The target is a PRC-barrel domain-containing protein from Desulfitibacter.

Target sequence: MYKSNDLIGKPVISVDSGKQIGVIKDLICLWKEGLVKSLYLETGNIITKDDASVPISSFKKFAGDWVPLVTLEKLEELENQEEQYWTKCKGRKIVSNWGREIGFLTEICFSFPEGKIDHLEISDGLLKDFLNGREKILFRDIETFTENMIIIKEKLGGDT

Starting binder sequence: SEKKVTEELMGRFAKALVKRSRRGDKDEELLREAAGLVKAYDEDPESVDADDVEKLRRLLRAN

The predicted pose of the binder on its target:
């Protein structure tokens, strides 16, 4: 399992040259499908002048560990759909379908190389944090993503 | 050497390559050699000698 913060800010290296070709700036997600599709690679002026999209499955893996090594042929033109960006969803308010405010989105946790989102991590605000600062919401318990909030199914006491 | 490369050794090698590449320094030939070793391993792991991997890994880590 990988978290969004395991990837954001990491350099990406070309196996064609051994040189850094960019930095991971964002994740490109299909929220309805629960899928991390690709990574937003900020290339700057190193190899090209254009930022790129790289399918998550394009990266090398050794002993079950992801490494930020890729061939240049896997770079694709960046599709600019803001609703797909992890950073546009990060910090979004999470509410129950009963209207209760649950917390704020802090991380997504997903598989490699499939990119399947397993769960969200949330903060309930500030404070009394260590044990309460991070809770998990399974992807299957999400009712919907909206522009302003994430609505989850809240299980009531009693029989289901 | 007949010593086979493990996935774990290649993982450590890849991490050293990434770290060295971030320096953006003048070691372009070293970086290209190291990347070439990753490619060779990816194409045929049997073609790569663990001693060669470890030797290059030490060069990548040298300061």

All structures and outcomes here are computed predictions, and none has been tested experimentally.

What happens when the starting binder receives K19E, in helix 1?

Result: The mutant ranks far worse. Binder K19 has no steady contact with the target, yet with glutamate there the binder cannot be placed reliably. The charge reversal may matter, but the contacts do not explain the loss.

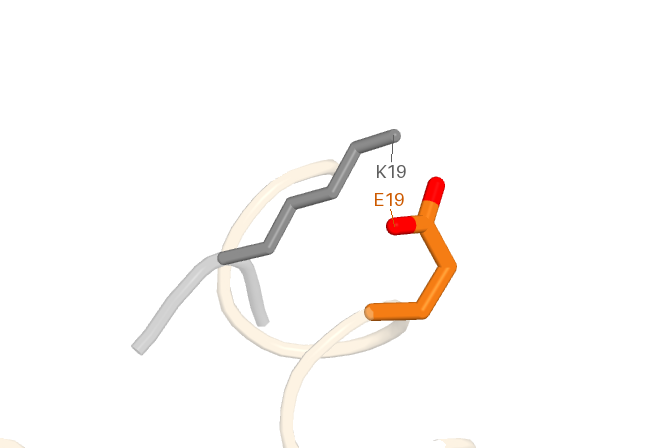
Binder swap K19E is overlaid on the earlier pose, with the old side chain gray and the new one orange; target residues, blue in other close-ups, are too distant to appear. The close-ups each come from a single predicted structure, whose polar contacts are dashed; the text follows the consensus of the predictions, so the two can differ.

How does A35I, in helix 2, affect the complex?

Result: It is predicted to destabilize the complex greatly, leaving no dependable binding arrangement. Binder A35 rests against target V15, probably in a space too tight for a branched isoleucine.

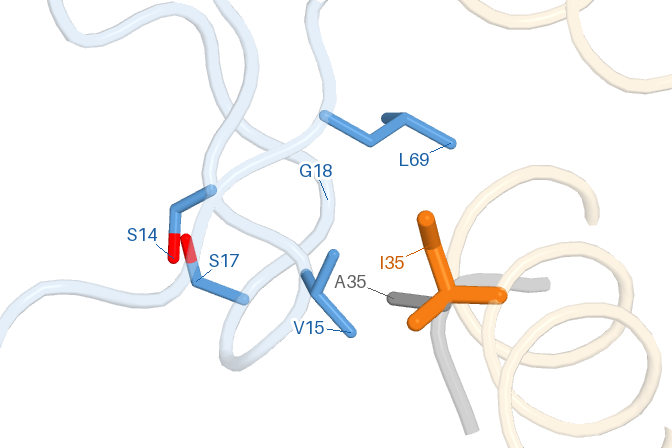
Binder swap A35I is shown with target S14, V15, S17, G18 and L69.

What follows from R22P/R32Y, one swap in each of those helices?

Result: Predicted affinity decreases sharply, and the binder's position becomes uncertain. Beforehand, binder R22 lies against target P11, and binder R32 grazes target S17. Proline may disrupt helix 1, though the two swaps are not tested separately.

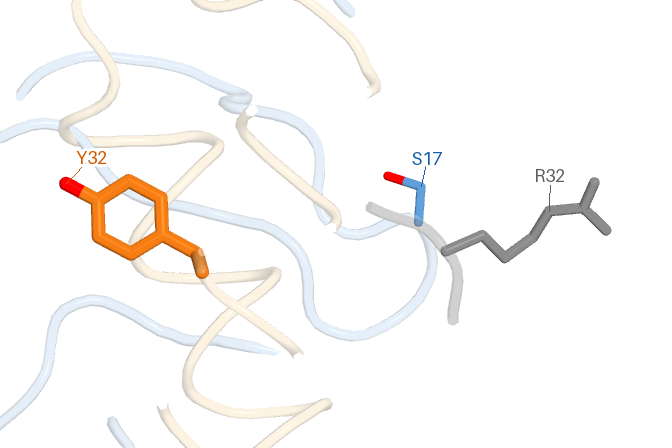
Binder swap R32Y is overlaid on the earlier pose beside target S17.

How does S21L/E28H, also spanning both helices, fare?

Result: This mutant is expected to be a much weaker binder, with no clear placement. Binder S21 touches target I13 and hydrogen-bonds to the target backbone at G18 and Q20, while binder E28 forms a salt bridge with target K19. Leucine may crowd the first site, and histidine lacks the negative charge for the second.

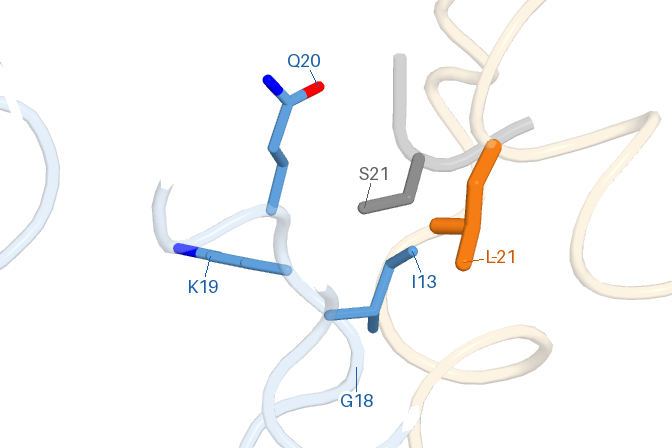
Binder swap S21L appears among target I13, G18, K19 and Q20.

What does E2N/K39R, in the opening loop and helix 2, do?

Result: It ranks better and becomes the working design. Binder position 2 has no steady target contact before or after. Binder K39 forms a salt bridge with target D16, whereas R39 lies against target V15 and hydrogen-bonds to its backbone. Arginine's broad hydrogen-bonding tip plausibly helps, although its effect is not isolated. Elsewhere, binder E7 loses contact with target F62.

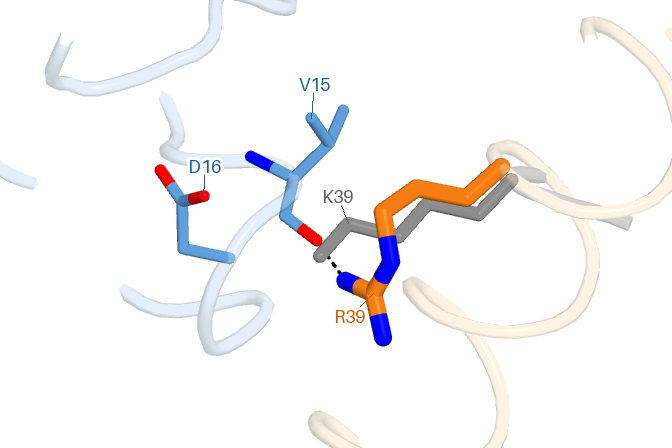
Binder swap K39R is shown beside target V15 and D16.

How does the working design respond to S21D/L31A, in helices 1 and 2?

Result: The pair is predicted to be highly deleterious, and no reliable complex emerges. Aspartate may bring an unwelcome charge beside target I13 and the backbone that binder S21 bonds to. Alanine also removes most of binder L31, which covers target G18.

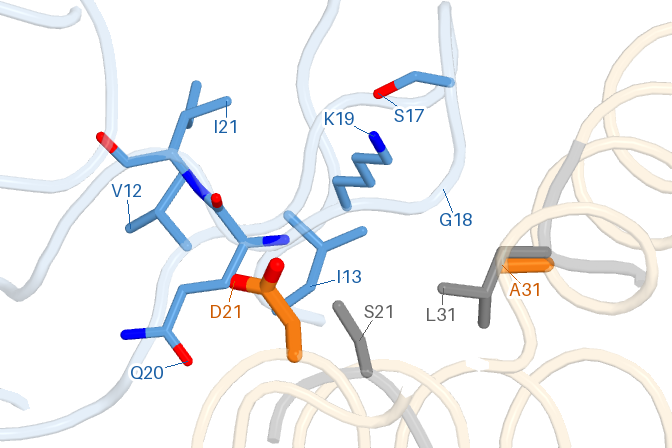
Binder swaps S21D/L31A are overlaid on the earlier pose near target I13, G18, K19 and Q20.

What is the effect of E7R/V18M, both in helix 1?

Result: The mutant ranks far worse and has no well-defined position. Binder E7 touches target A63 and bonds to its backbone, while binder V18 nestles among target I13, P68 and L69. Either reversing the charge or pushing a longer side chain into that hydrophobic patch could be responsible.

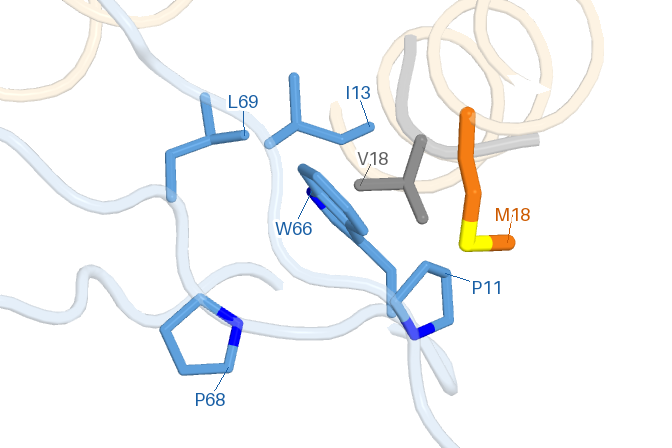
Binder swap V18M appears with target P11, I13, W66, P68 and L69.

Where does E8A/A14S, in the same helix, rank?

Result: It ranks far worse, with no trustworthy fit. Binder E8 only brushes target A63, but binder A14 sits against target F62 and V67. Burying a hydroxyl against those nonpolar groups seems the likelier problem, though E8A may contribute.

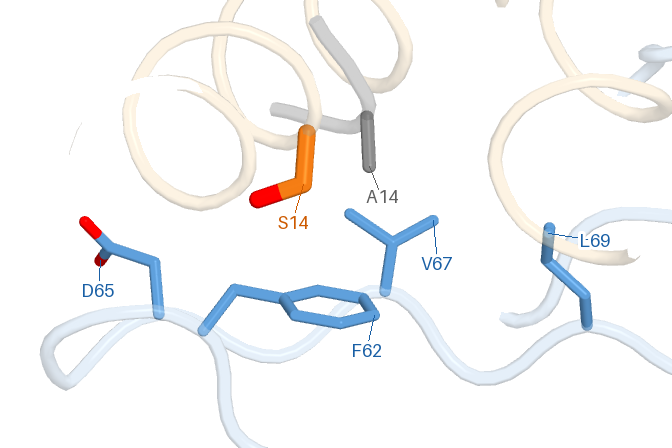
Binder swap A14S is shown with target F62, D65, V67 and L69.

What happens with E7Q/A14P, again in helix 1?

Result: These swaps are predicted to destabilize the complex severely, leaving its geometry unresolved. Glutamine could in principle still hydrogen-bond to target A63. Proline lacks the backbone NH that a helix needs, so it may distort the stretch facing target F62 and V67.

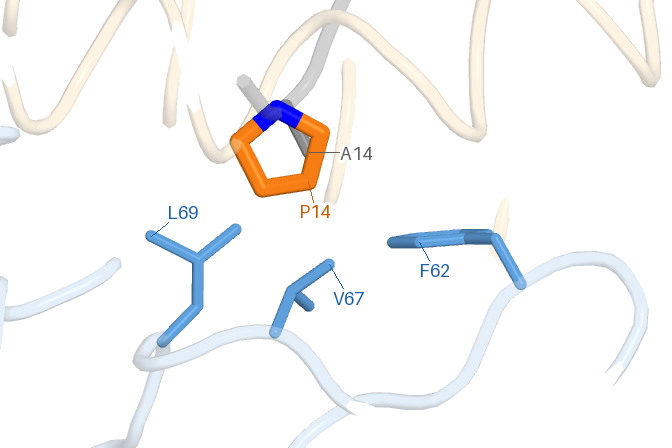
Binder swap A14P is overlaid on the earlier pose beside target F62, V67 and L69.

How does R32I/D42T, in helix 2, change predicted affinity?

Result: Predicted affinity decreases steeply, and the binder finds no convincing position. Binder R32 bonds to target S17 backbone to backbone, which need not depend on arginine. Binder D42 forms a salt bridge with target K60 that neutral threonine cannot keep, a possible cause of the drop.

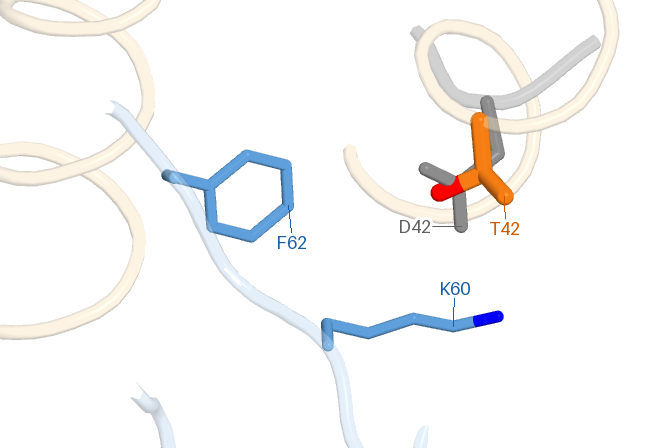
Binder swap D42T appears beside target K60 and F62.

What comes of E7V/R22M, toward opposite ends of helix 1?

Result: A much weaker binder is expected, and its placement is uncertain. Valine has no polar group to match binder E7 at the backbone of target A63, and methionine removes a charge beside target P11. Their shares of the loss cannot be separated.

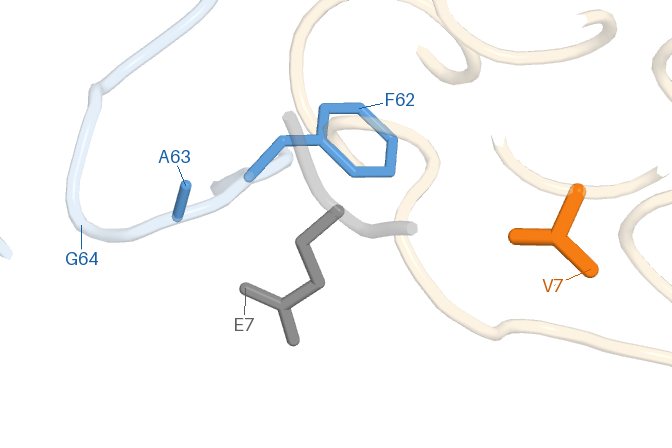
Binder swap E7V is overlaid on the earlier pose near target F62, A63 and G64.

How does R22Y/D42A, across both helices, compare with the working design?

Result: It ranks worse. Binder Y22 reaches target I13 as well as P11, but binder A42 gives up the salt bridge and only grazes target K60. The binder shifts, and its E7 and R39 lose their hydrogen bonds to the backbone of target A63 and V15, respectively. The added packing apparently does not offset these losses.

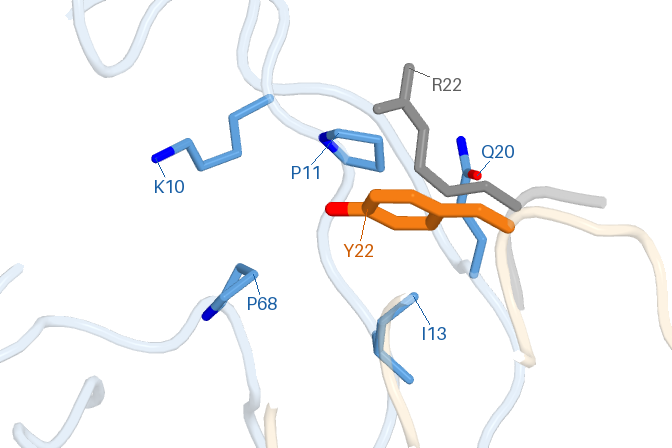
Binder swap R22Y is shown with target K10, P11, I13, Q20 and P68.

What does A35K do in helix 2?

Result: The swap is predicted to be strongly deleterious, with no settled binding geometry. Lysine is long and charged where binder A35 offers target V15 just a methyl group. Since hydrophobic isoleucine also fares badly, size is the likely constraint.

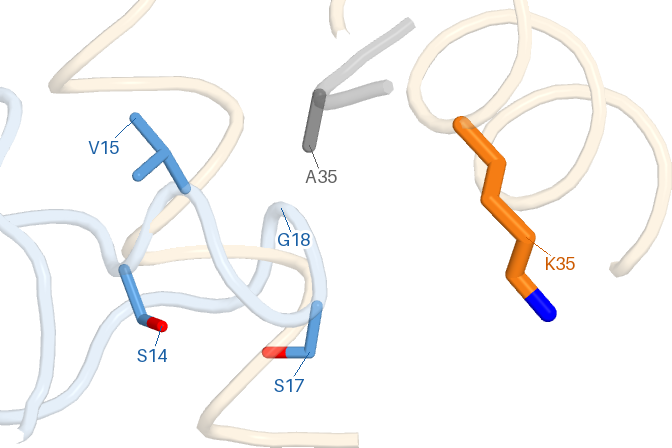
Binder swap A35K is overlaid on the earlier pose with target S14, V15, S17 and G18.

What follows from E7D/S21A, both in helix 1?

Result: Predicted affinity increases, and both swaps join the working design. Binder D7 keeps the contact and backbone hydrogen bond with target A63 and also touches target F62. Binder A21 stays against target I13 but loses serine's hydrogen bonds, suggesting that small size matters more there than a hydroxyl. Neither swap can be credited alone.

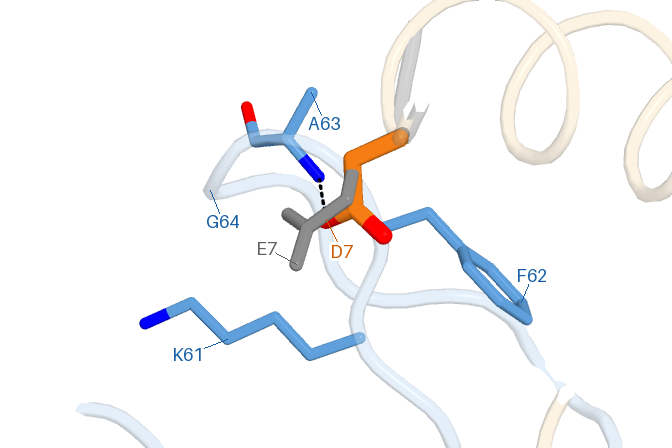
Binder swap E7D appears with target K61, F62, A63 and G64.

How does R22S, late in helix 1, fare?

Result: It is predicted to stabilize the complex and is carried forward. Binder S22 touches target P11 just as arginine does, so the contacts do not explain the gain. A small residue may be easier to accommodate here, provided it is not a helix-breaking proline.

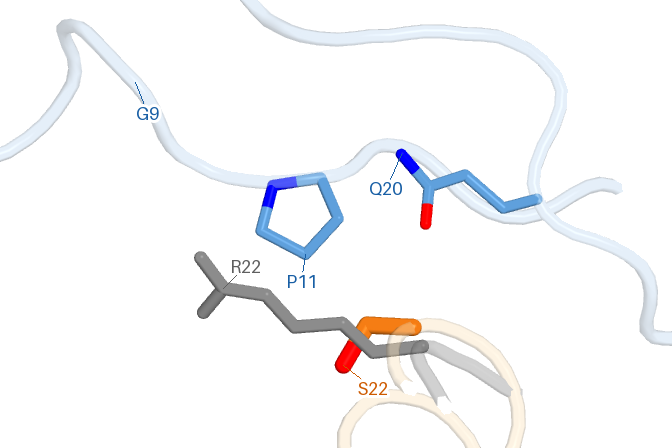
Binder swap R22S is shown near target G9, P11 and Q20.

What is the effect of G11S/R39S, in helices 1 and 2?

Result: The mutant is expected to be a weaker binder. Binder S11 meets target F62 more fully than glycine does. However, binder S39 scarcely reaches target V15, whereas R39 lies against it and, in the working design, bonds to the backbone of target V15 and D16. That loss probably outweighs the new contact.

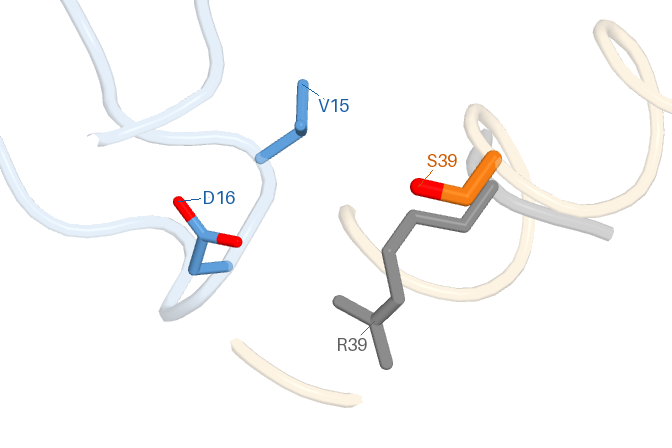
Binder swap R39S appears beside target V15 and D16.

Where does K15Q/R39K, one swap per helix, rank?

Result: This pair ranks far worse and yields no reliable arrangement. In the working design, binder K15 forms a salt bridge with target D65, which glutamine cannot make. Lysine at binder position 39 may also forfeit arginine's bonds to the target backbone. The starting binder adopts a defined position with K39, so that reversal alone may not explain the outcome.

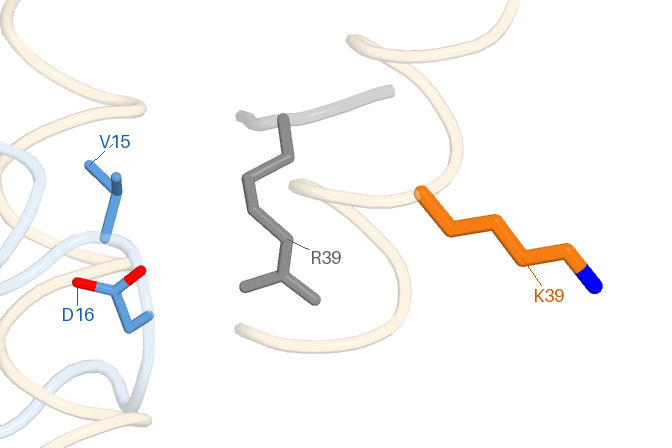
Binder swap R39K is overlaid on the earlier pose beside target V15 and D16.

What happens with A35M/D42P, both in helix 2?

Result: Predicted affinity decreases greatly, and the binder's placement is unclear. Methionine probably overfills the space beside target V15, while proline removes the charge that pairs with target K60 and may bend the helix.

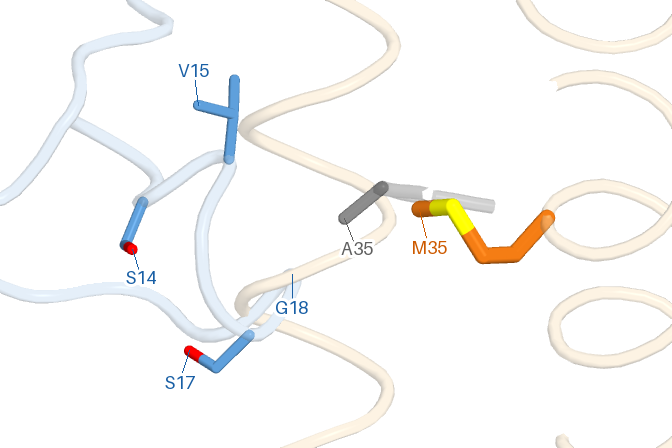
Binder swap A35M is overlaid on the earlier pose among target S14, V15, S17 and G18.

The best design overall carries E2N/E7D/S21A/R22S/K39R. It ranks far better than the start, and its interface is predicted with confidence.

Final binder sequence: SNKKVTDELMGRFAKALVKRASRGDKDEELLREAAGLVRAYDEDPESVDADDVEKLRRLLRAN

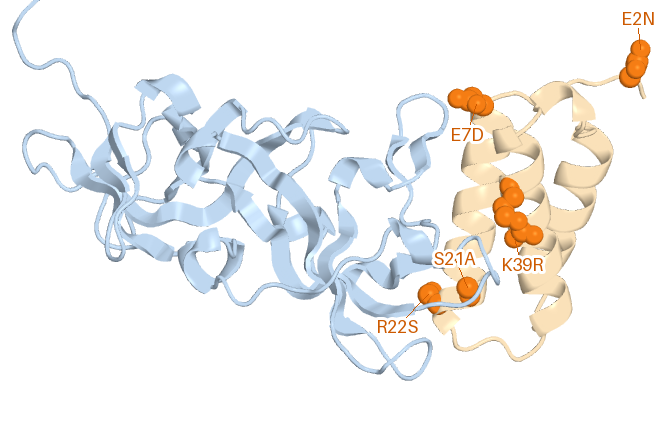
The whole final complex is shown with the target pale blue, the binder pale orange and the side chains that differ from the start as orange spheres.

Against this target, the predictions favor two helices presenting a closely fitted nonpolar face. Binder M10, A14 and Y41 gather around target F62; binder V18 and A21 meet target I13; binder A35 and V38 meet target V15; and binder L31 covers target G18. Small side chains are preferred at binder positions 22 and 35, and probably at 14 and 21, where the evidence comes from paired swaps.

Around that face, the predictions favor binder D7 and R39 for hydrogen bonds to the target backbone, and retain binder K15, E28 and D42 opposite target D65, K19 and K60, respectively. They argue against bulk at binder position 35 and glutamate at binder position 19. Less directly, they also discourage proline within these helices, polar groups in the snug nonpolar sites, and removal of those salt bridges.